# A helical minibinder against an HxlR-type helix-turn-helix protein

The target is an HTH hxlR-type domain-containing protein from Branchiibius, and the sequence used here may be a single domain of it. All structures and binding outcomes below come from computer prediction, not from measurement.

Target sequence: MLIDDAEHGDLAALAELARVLTFRNLRLLELLRQAEAPALPRDLGLTAGDLNAAEKLRILARVGLVRPVPTKPLRYVIEPGVLPRLGKLVARLGAKQAVAVGSVAGASGPTK

Starting design: SVSPEEAEVMASIVRVALAEAYMQGKIKDYDSYVRALRRLTRYLAERFGLDSGEIMRIVFEFDDED

A model of the two together, with the target as the first chain:
């Protein structure tokens, strides 16, 4: 999966993962996390105001951030354990790119 | 004094860090997302001698789809 490659230092995979993490896709991920149950793309699209939610969920599944559930009609859940992995990725990149990155992203962030 | 590769790596780190902050509830809306992005990008550009404008361009190019 793309996130696995990024965790192993594949910079192209990191860039592709970052490109998928648009604000609109983050909204869909948040709604999935809040649902706590498999969700229909149509319902997520209505809540988020996103007419392309089904396509975006297919992309998110392809990169490993969500998992399709084989129901009729098809539903999605957030990929189990993926959110803590994103946090670990940020912490590791901060440690490697020097303490400076960690002091911004982890400690206080810019005027956070 | 920034290579395109370095700018892309830093832009990617910014995007992933903001995604994590959003999913943790630390960022509530698009205006807050943009403010956090600008501040984080300026900080990293200063610390690593990178062009903050180029990093911001890369980060924003996918958020302008609507």
């Amino acid at each position: 999966m793309l996130i696995d490659d990024a965790e192993h230092g594949d910079l192209a995979a990191l860039a592709e993962l970052a490109r998928v993490l648009t604000f609109r896709n983050l909204r869909l991920l948040e709604l999935l996390r809040q649902a706590e149950a498999p969700a229909l793309p149509r319902d997520l699209g209505l809540t988020a105001g996103d007419l392309n939610a089904a396509e975006k969920l297919r992309i998110l599944a392809r990169v490993g951030l969500v998992r399709p559930v084989p129901t009729k009609p098809l539903r999605y859940v957030i990929e189990p354990g993926v959110l803590p992995r994103l946090g670990k990725l940020v912490a590791r990149l901060g440690a490697k790119q020097a303490v400076a990155v960690g002091s911004v992203a982890g400690a206080s962030g810019p005027t956070k | 004094s920034v290579s395109p590769e370095e700018a892309e790596v830093m832009a990617s780190i910014v995007r992933v860090a903001l995604a994590e902050a959003y999913m943790q509830g630390k960022i509530k809306d698009y205006d807050s997302y943009v403010r956090a992005l600008r501040r984080l990008t300026r900080y990293l550009a200063e610390r690593f001698g990178l062009d903050s404008g180029e990093i911001m361009r890369i980060v924003f190019e996918f958020d302008d789809e609507d």

The binder has 66 residues in three helices, and helix 1 makes most of the contact. Its V9, S12, I13, V16 and A17 lie against target L11, L14, V90 and L93, while its E8 forms a salt bridge with target R19. Further along, binder A19, Y22 and M23 cover a patch around target L26.

From helix 2, Y30 and Y33 meet target F23, and F48 rests near target Q97. At the binder's C-terminal end, F62 lies against target R19 and D66 pairs with target R24.

Each variant changes the reference, meaning the best design so far, and is compared with it. The first reference is the starting design.

## Helix 2 and the contact with target R19

The first variant combines A36->S and Y43->I, and predicted affinity is about the same. Neither helix 2 position holds a steady target contact, before or after. Elsewhere, binder Y22 loses its hydrogen bond to target E30 and binder R15 picks up target L21, with no apparent net effect. The reference stays.

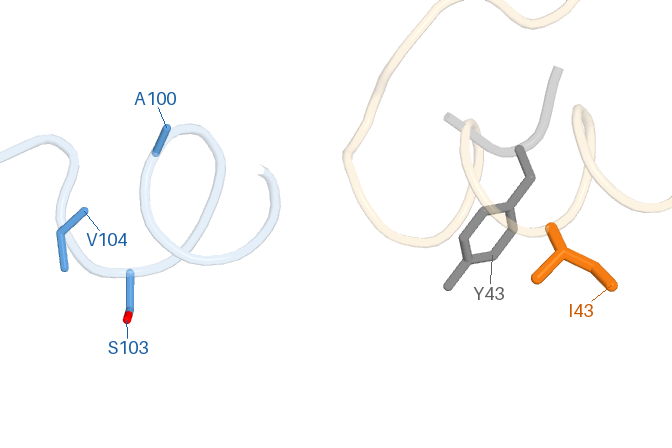
Y43->I near target A100, S103 and V104, with the old side chain in gray, the new one in orange and target residues in blue. These views use one predicted model apiece and draw its polar contacts as dashes; some don't hold up in repeat predictions, and the text doesn't count them.

R39->G also leaves predicted affinity essentially level. Glycine usually destabilizes a helix, but this helix 2 site has no lasting contact to lose. The salt bridge from binder D66 to target R24 disappears too, which suggests that it contributes little. The change is not kept.

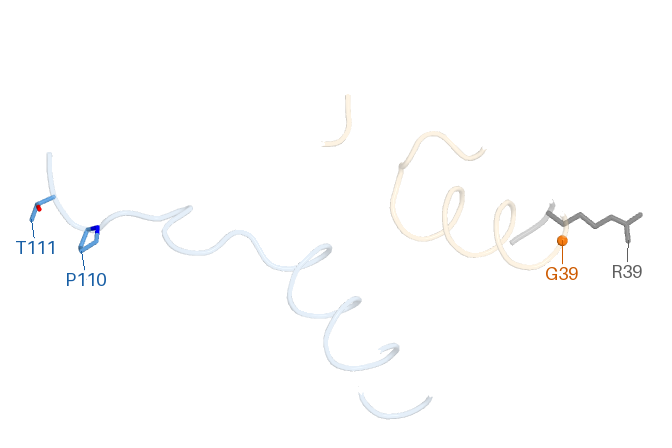
R39->G with target P110 and T111.

With R47->F and F62->S, predicted affinity is lower. Binder position 47, in helix 2, goes from no steady contact to a glancing one with target Q97. In helix 3, F62 lies against target R19, whereas the small serine only grazes R19 and T22. Binder F48 also loses target V101. Losing the ring's nonpolar surface is a plausible cause, though the two changes are not separated, and both are dropped.

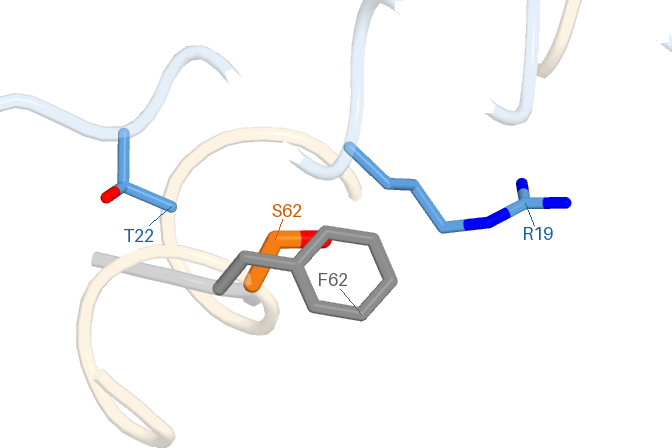
F62->S beside target R19 and T22.

Y30->D with A36->I gives a much lower predicted affinity. No reliable bound arrangement emerges, so the new contacts are unknown. In the reference, binder Y30 sits against target F23, and a short, charged aspartate is a poor substitute for a ring there. Binder A36 has no steady target contact, but a bulkier isoleucine could disturb the fold. The pair is discarded.

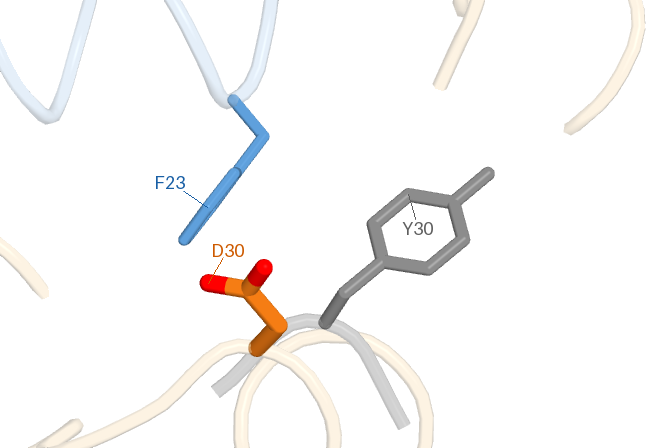
Y30->D and target F23.

## The target helix from L86 to V101

A17->Y raises predicted affinity. Both residues contact target V90 from helix 1, but tyrosine offers far more surface. Its neighbors adjust: binder V16 trades target V90 for L89 and L93, and binder E20 reaches target L86. Helix 1 appears to seat more fully on this hydrophobic stretch. This variant becomes the reference.

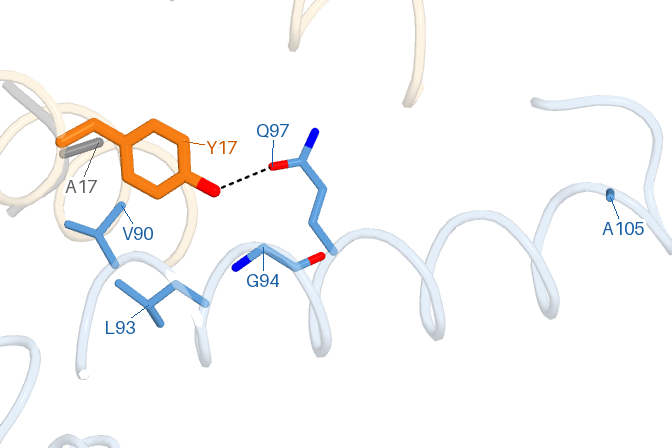
A17->Y among target V90, L93, G94 and Q97.

For F48->Y, predicted affinity hardly moves. At the end of helix 2, phenylalanine touches target Q97, A100 and V101, while tyrosine touches A98 and V101. The ring seems able to shift along this surface with no benefit from a hydroxyl, and F48 remains.

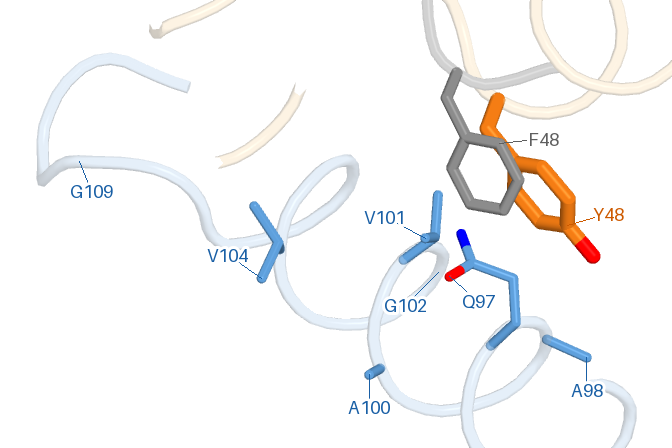
F48->Y near target Q97, A98, A100 and V101.

Pairing E6->M with V16->A lowers predicted affinity sharply. The model cannot place this binder with confidence. Both sites are in helix 1, where E6 has no steady contact but V16 nestles among target L17, L89 and L93. Alanine would probably leave a gap among those leucines, making it the likelier cause. Neither change is kept.

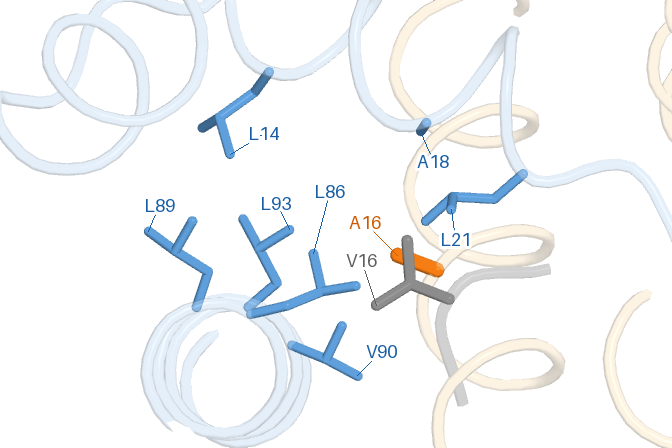
V16->A with target L14, A18, L21, L89 and L93.

## The binder's ends and loops

Predicted affinity is lower with S1->H and F62->H. The binder's first residue makes no steady contact in either form. Binder F62 now spans target A18 and R19, and histidine retains only R19. As with serine, a more polar residue seems to cover this spot less well, although the accompanying change leaves some doubt. The reference stands.

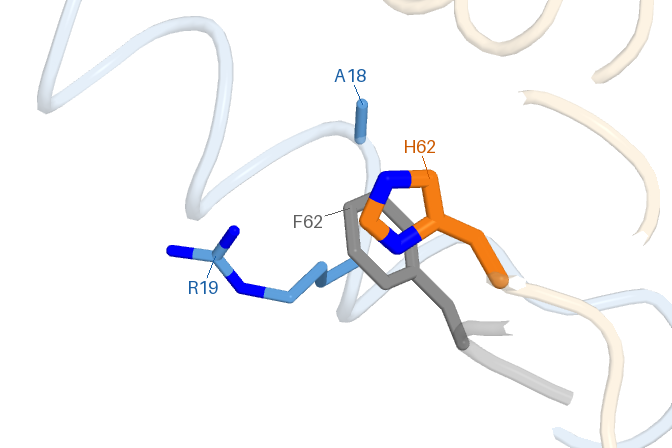
F62->H beside target A18 and R19.

D66->N makes no appreciable difference to predicted affinity. In the reference, this terminal aspartate hydrogen-bonds to target T22 and lies against target K56, whereas asparagine only brushes K56. Such contacts on a presumably mobile tail seem to be worth little. D66 stays.

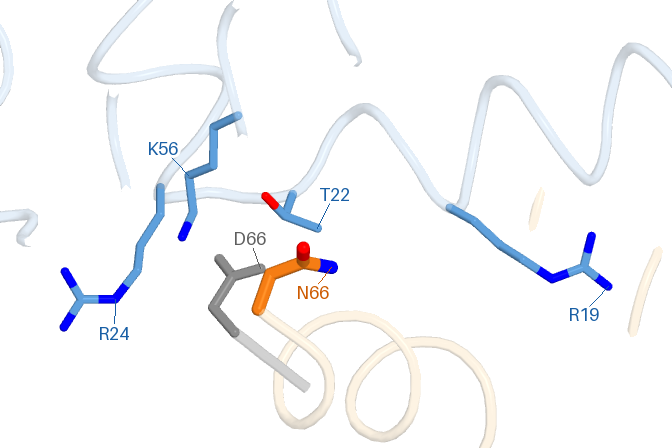
D66->N with target R19, T22, R24 and K56.

D29->S lowers predicted affinity. Both versions of this binder loop residue only skim target F23, so the direct contacts do not explain the result. Further away, binder V16 loses target L89. Aspartate may help set up the start of helix 2, but that is conjecture. It is retained.

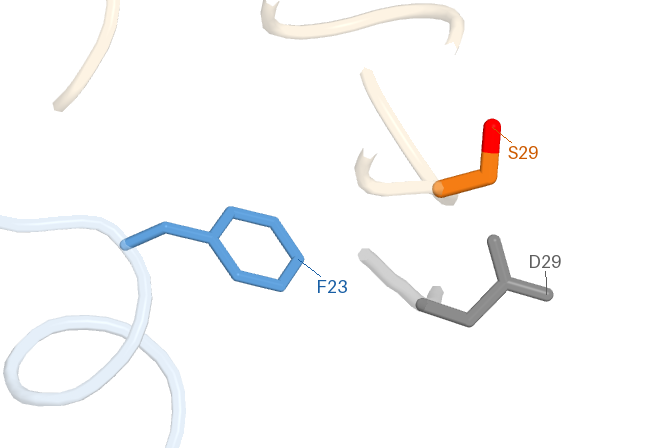
D29->S near target F23.

V34->D together with D66->N leaves predicted affinity roughly unchanged. Binder position 34, in helix 2, has no steady target contact with either side chain. N66 again gives up target T22 and the close contact with K56, this time just grazing target I59. The tail appears tolerant, and the variant is set aside.

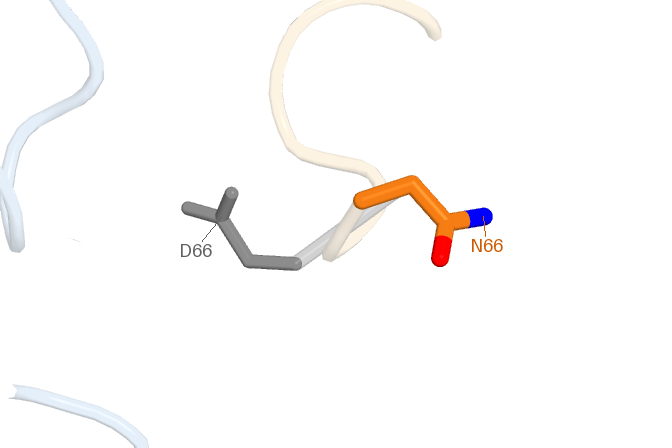
D66->N, with the old binder laid onto the new pose and no target residue close enough to draw.

With L50->N and F62->M, predicted affinity holds about steady. Binder loop position 50 makes no steady contact in either form. Methionine at 62 keeps both target A18 and R19, which serine and histidine do not. That suggests the site needs a sizeable nonpolar side chain, aromatic or not. The reference remains.

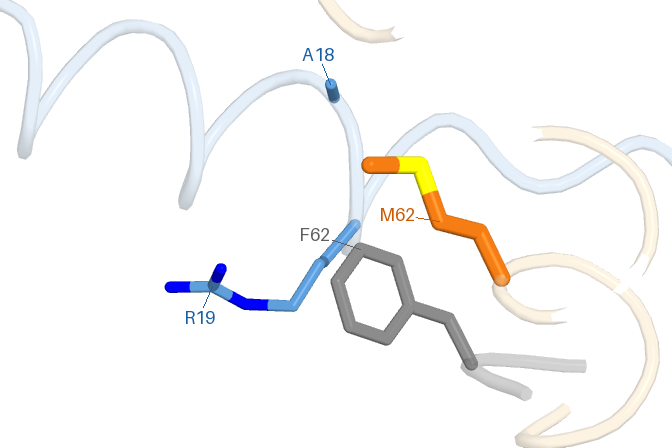
F62->M beside target A18 and R19.

## Helix 1 and the surfaces around target F23 and L93

The next variant carries R15->L and Y17->L, and its predicted affinity is higher. Binder R15 touches target A18 and L21 and hydrogen-bonds to the L21 backbone, while leucine keeps only A18. At binder position 17, leucine maintains the contact with target V90, so a ring is not required. No contact is added to explain the gain. Leucine's fit to nonpolar surfaces and its preference for helices may help, but neither change can be credited alone. Both enter the reference.

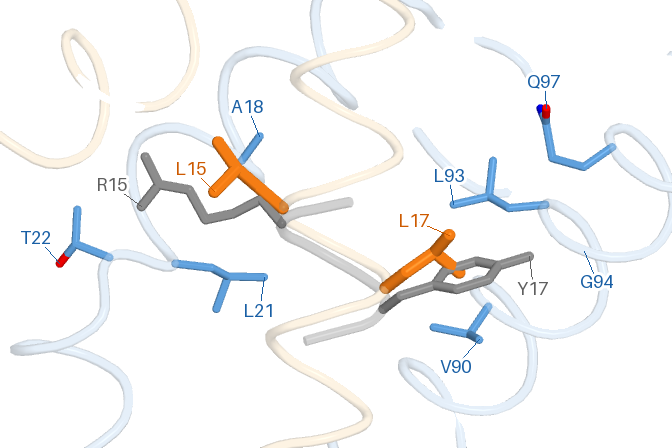
R15->L and Y17->L with target A18, L21, V90 and L93.

Y33->M with L44->I sends predicted affinity far lower. No dependable complex is modelled. In the reference, binder Y33 lies against target F23 and binder L44 only brushes target Q97. Methionine removes an aromatic partner of F23, while the beta-branched isoleucine could strain helix 2. Either might be responsible, and both are dropped.

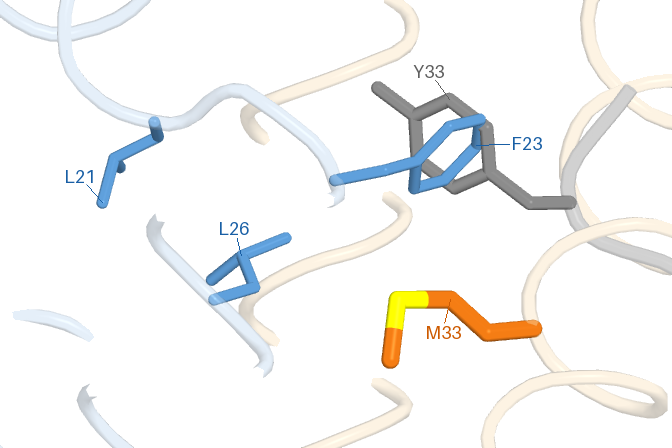
Y33->M with target L21, F23 and L26.

Predicted affinity is also much lower for V16->P with F48->Y. The binder again has no well-defined placement. Binder V16 normally contacts target L17, A18, L89 and L93, and binder F48 contacts Q97 and V101. Since F48->Y alone was neutral on an earlier reference, proline is the probable cause. It lacks the backbone NH that a helix needs and would distort helix 1 at a central contact. The reference stays.

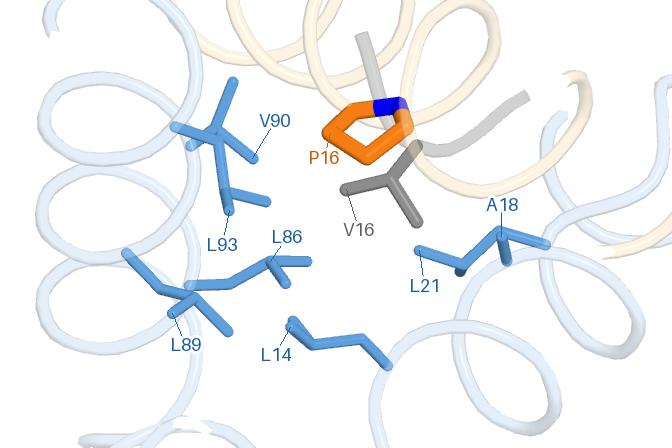
V16->P with target L14, A18, L21, L89 and L93.

Combining Y22->W and D63->E produces a large fall in predicted affinity. Binder Y22 lies across target F23, L26, R27 and E30. Tryptophan keeps F23 and L26 and hydrogen-bonds to the L26 backbone, but loses R27 and E30, and the adjacent binder M23 loses target L26.

In helix 3, D63 only grazes target T22 and F23, whereas the longer glutamate rests on T22 and hydrogen-bonds to the F23 backbone. The lost contacts point toward a poorly fitting tryptophan, though a cost from glutamate cannot be excluded. Neither is carried forward.

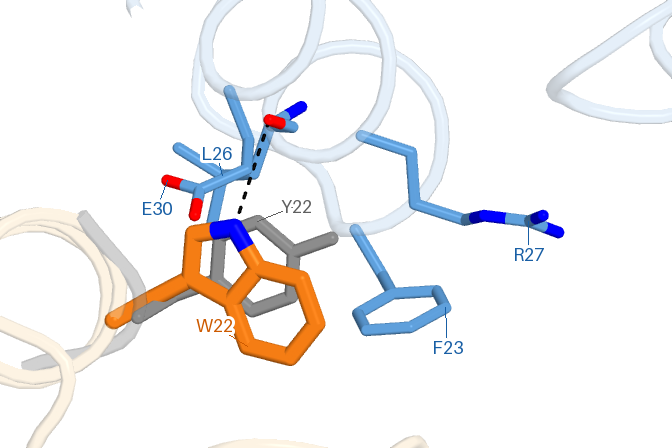
Y22->W against target F23, L26, R27 and E30.

I13->W with D63->Q gives a higher predicted affinity. In helix 1, I13 touches target Q97, and the broader tryptophan covers L93 as well. Binder Q63 reaches target T22 and the F23 backbone, as glutamate does, but without a charge.

The tail also rearranges: binder E65 gains a hydrogen bond to target T22 and a salt bridge to K56, while binder D66 loses T22 and R24. Binder F48 loses target V101. Added hydrophobic cover and the polar contacts could both contribute, and their shares are unresolved. Both changes are kept.

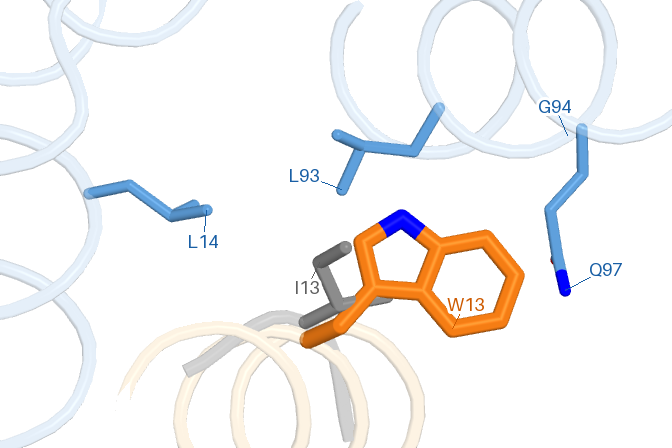
I13->W among target L14, L93, G94 and Q97.

## What the target wants from a binder

The best design carries I13->W, R15->L, A17->L (by way of tyrosine) and D63->Q. Its predicted affinity is much higher than that of the starting design, and its interface is modelled with confidence.

Final design: SVSPEEAEVMASWVLVLLAEAYMQGKIKDYDSYVRALRRLTRYLAERFGLDSGEIMRIVFEFQDED

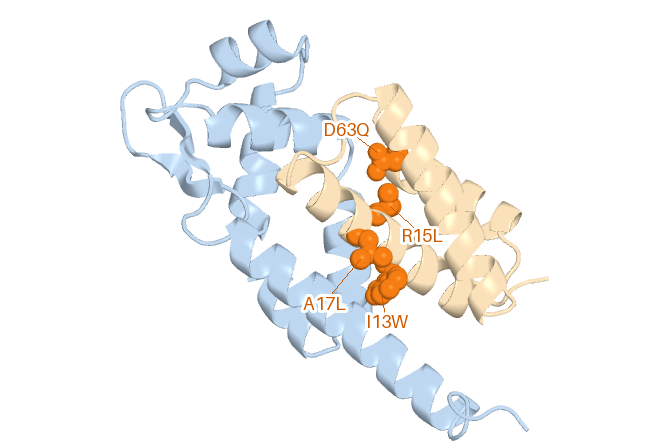
The final complex, with the target in pale blue, the binder in pale orange and side chains that differ from the start as orange spheres.

The predictions favor an unbroken helix 1 with a substantial hydrophobic face. That means valine at binder position 16 among target L17, L89 and L93, and something larger than alanine at 17 against target V90. The best design also places tryptophan at 13 over target L93 and Q97, and leucine at 15 on target A18, though each arrived with another change.

Around target F23 and L26, the predictions favor keeping binder Y22, Y30 and Y33, along with D29 in the loop. Binder position 62 suits phenylalanine or methionine against target A18 and R19, and glutamine at 63 can reach the target F23 backbone. Binder position 48 accepts phenylalanine or tyrosine, while 66 and several positions without steady contacts tolerate change.

The substitutions to avoid, mostly judged from paired changes, are alanine or proline at binder position 16, tryptophan at 22, serine at 29, loss of the ring at 30 or 33, and polar residues at 62.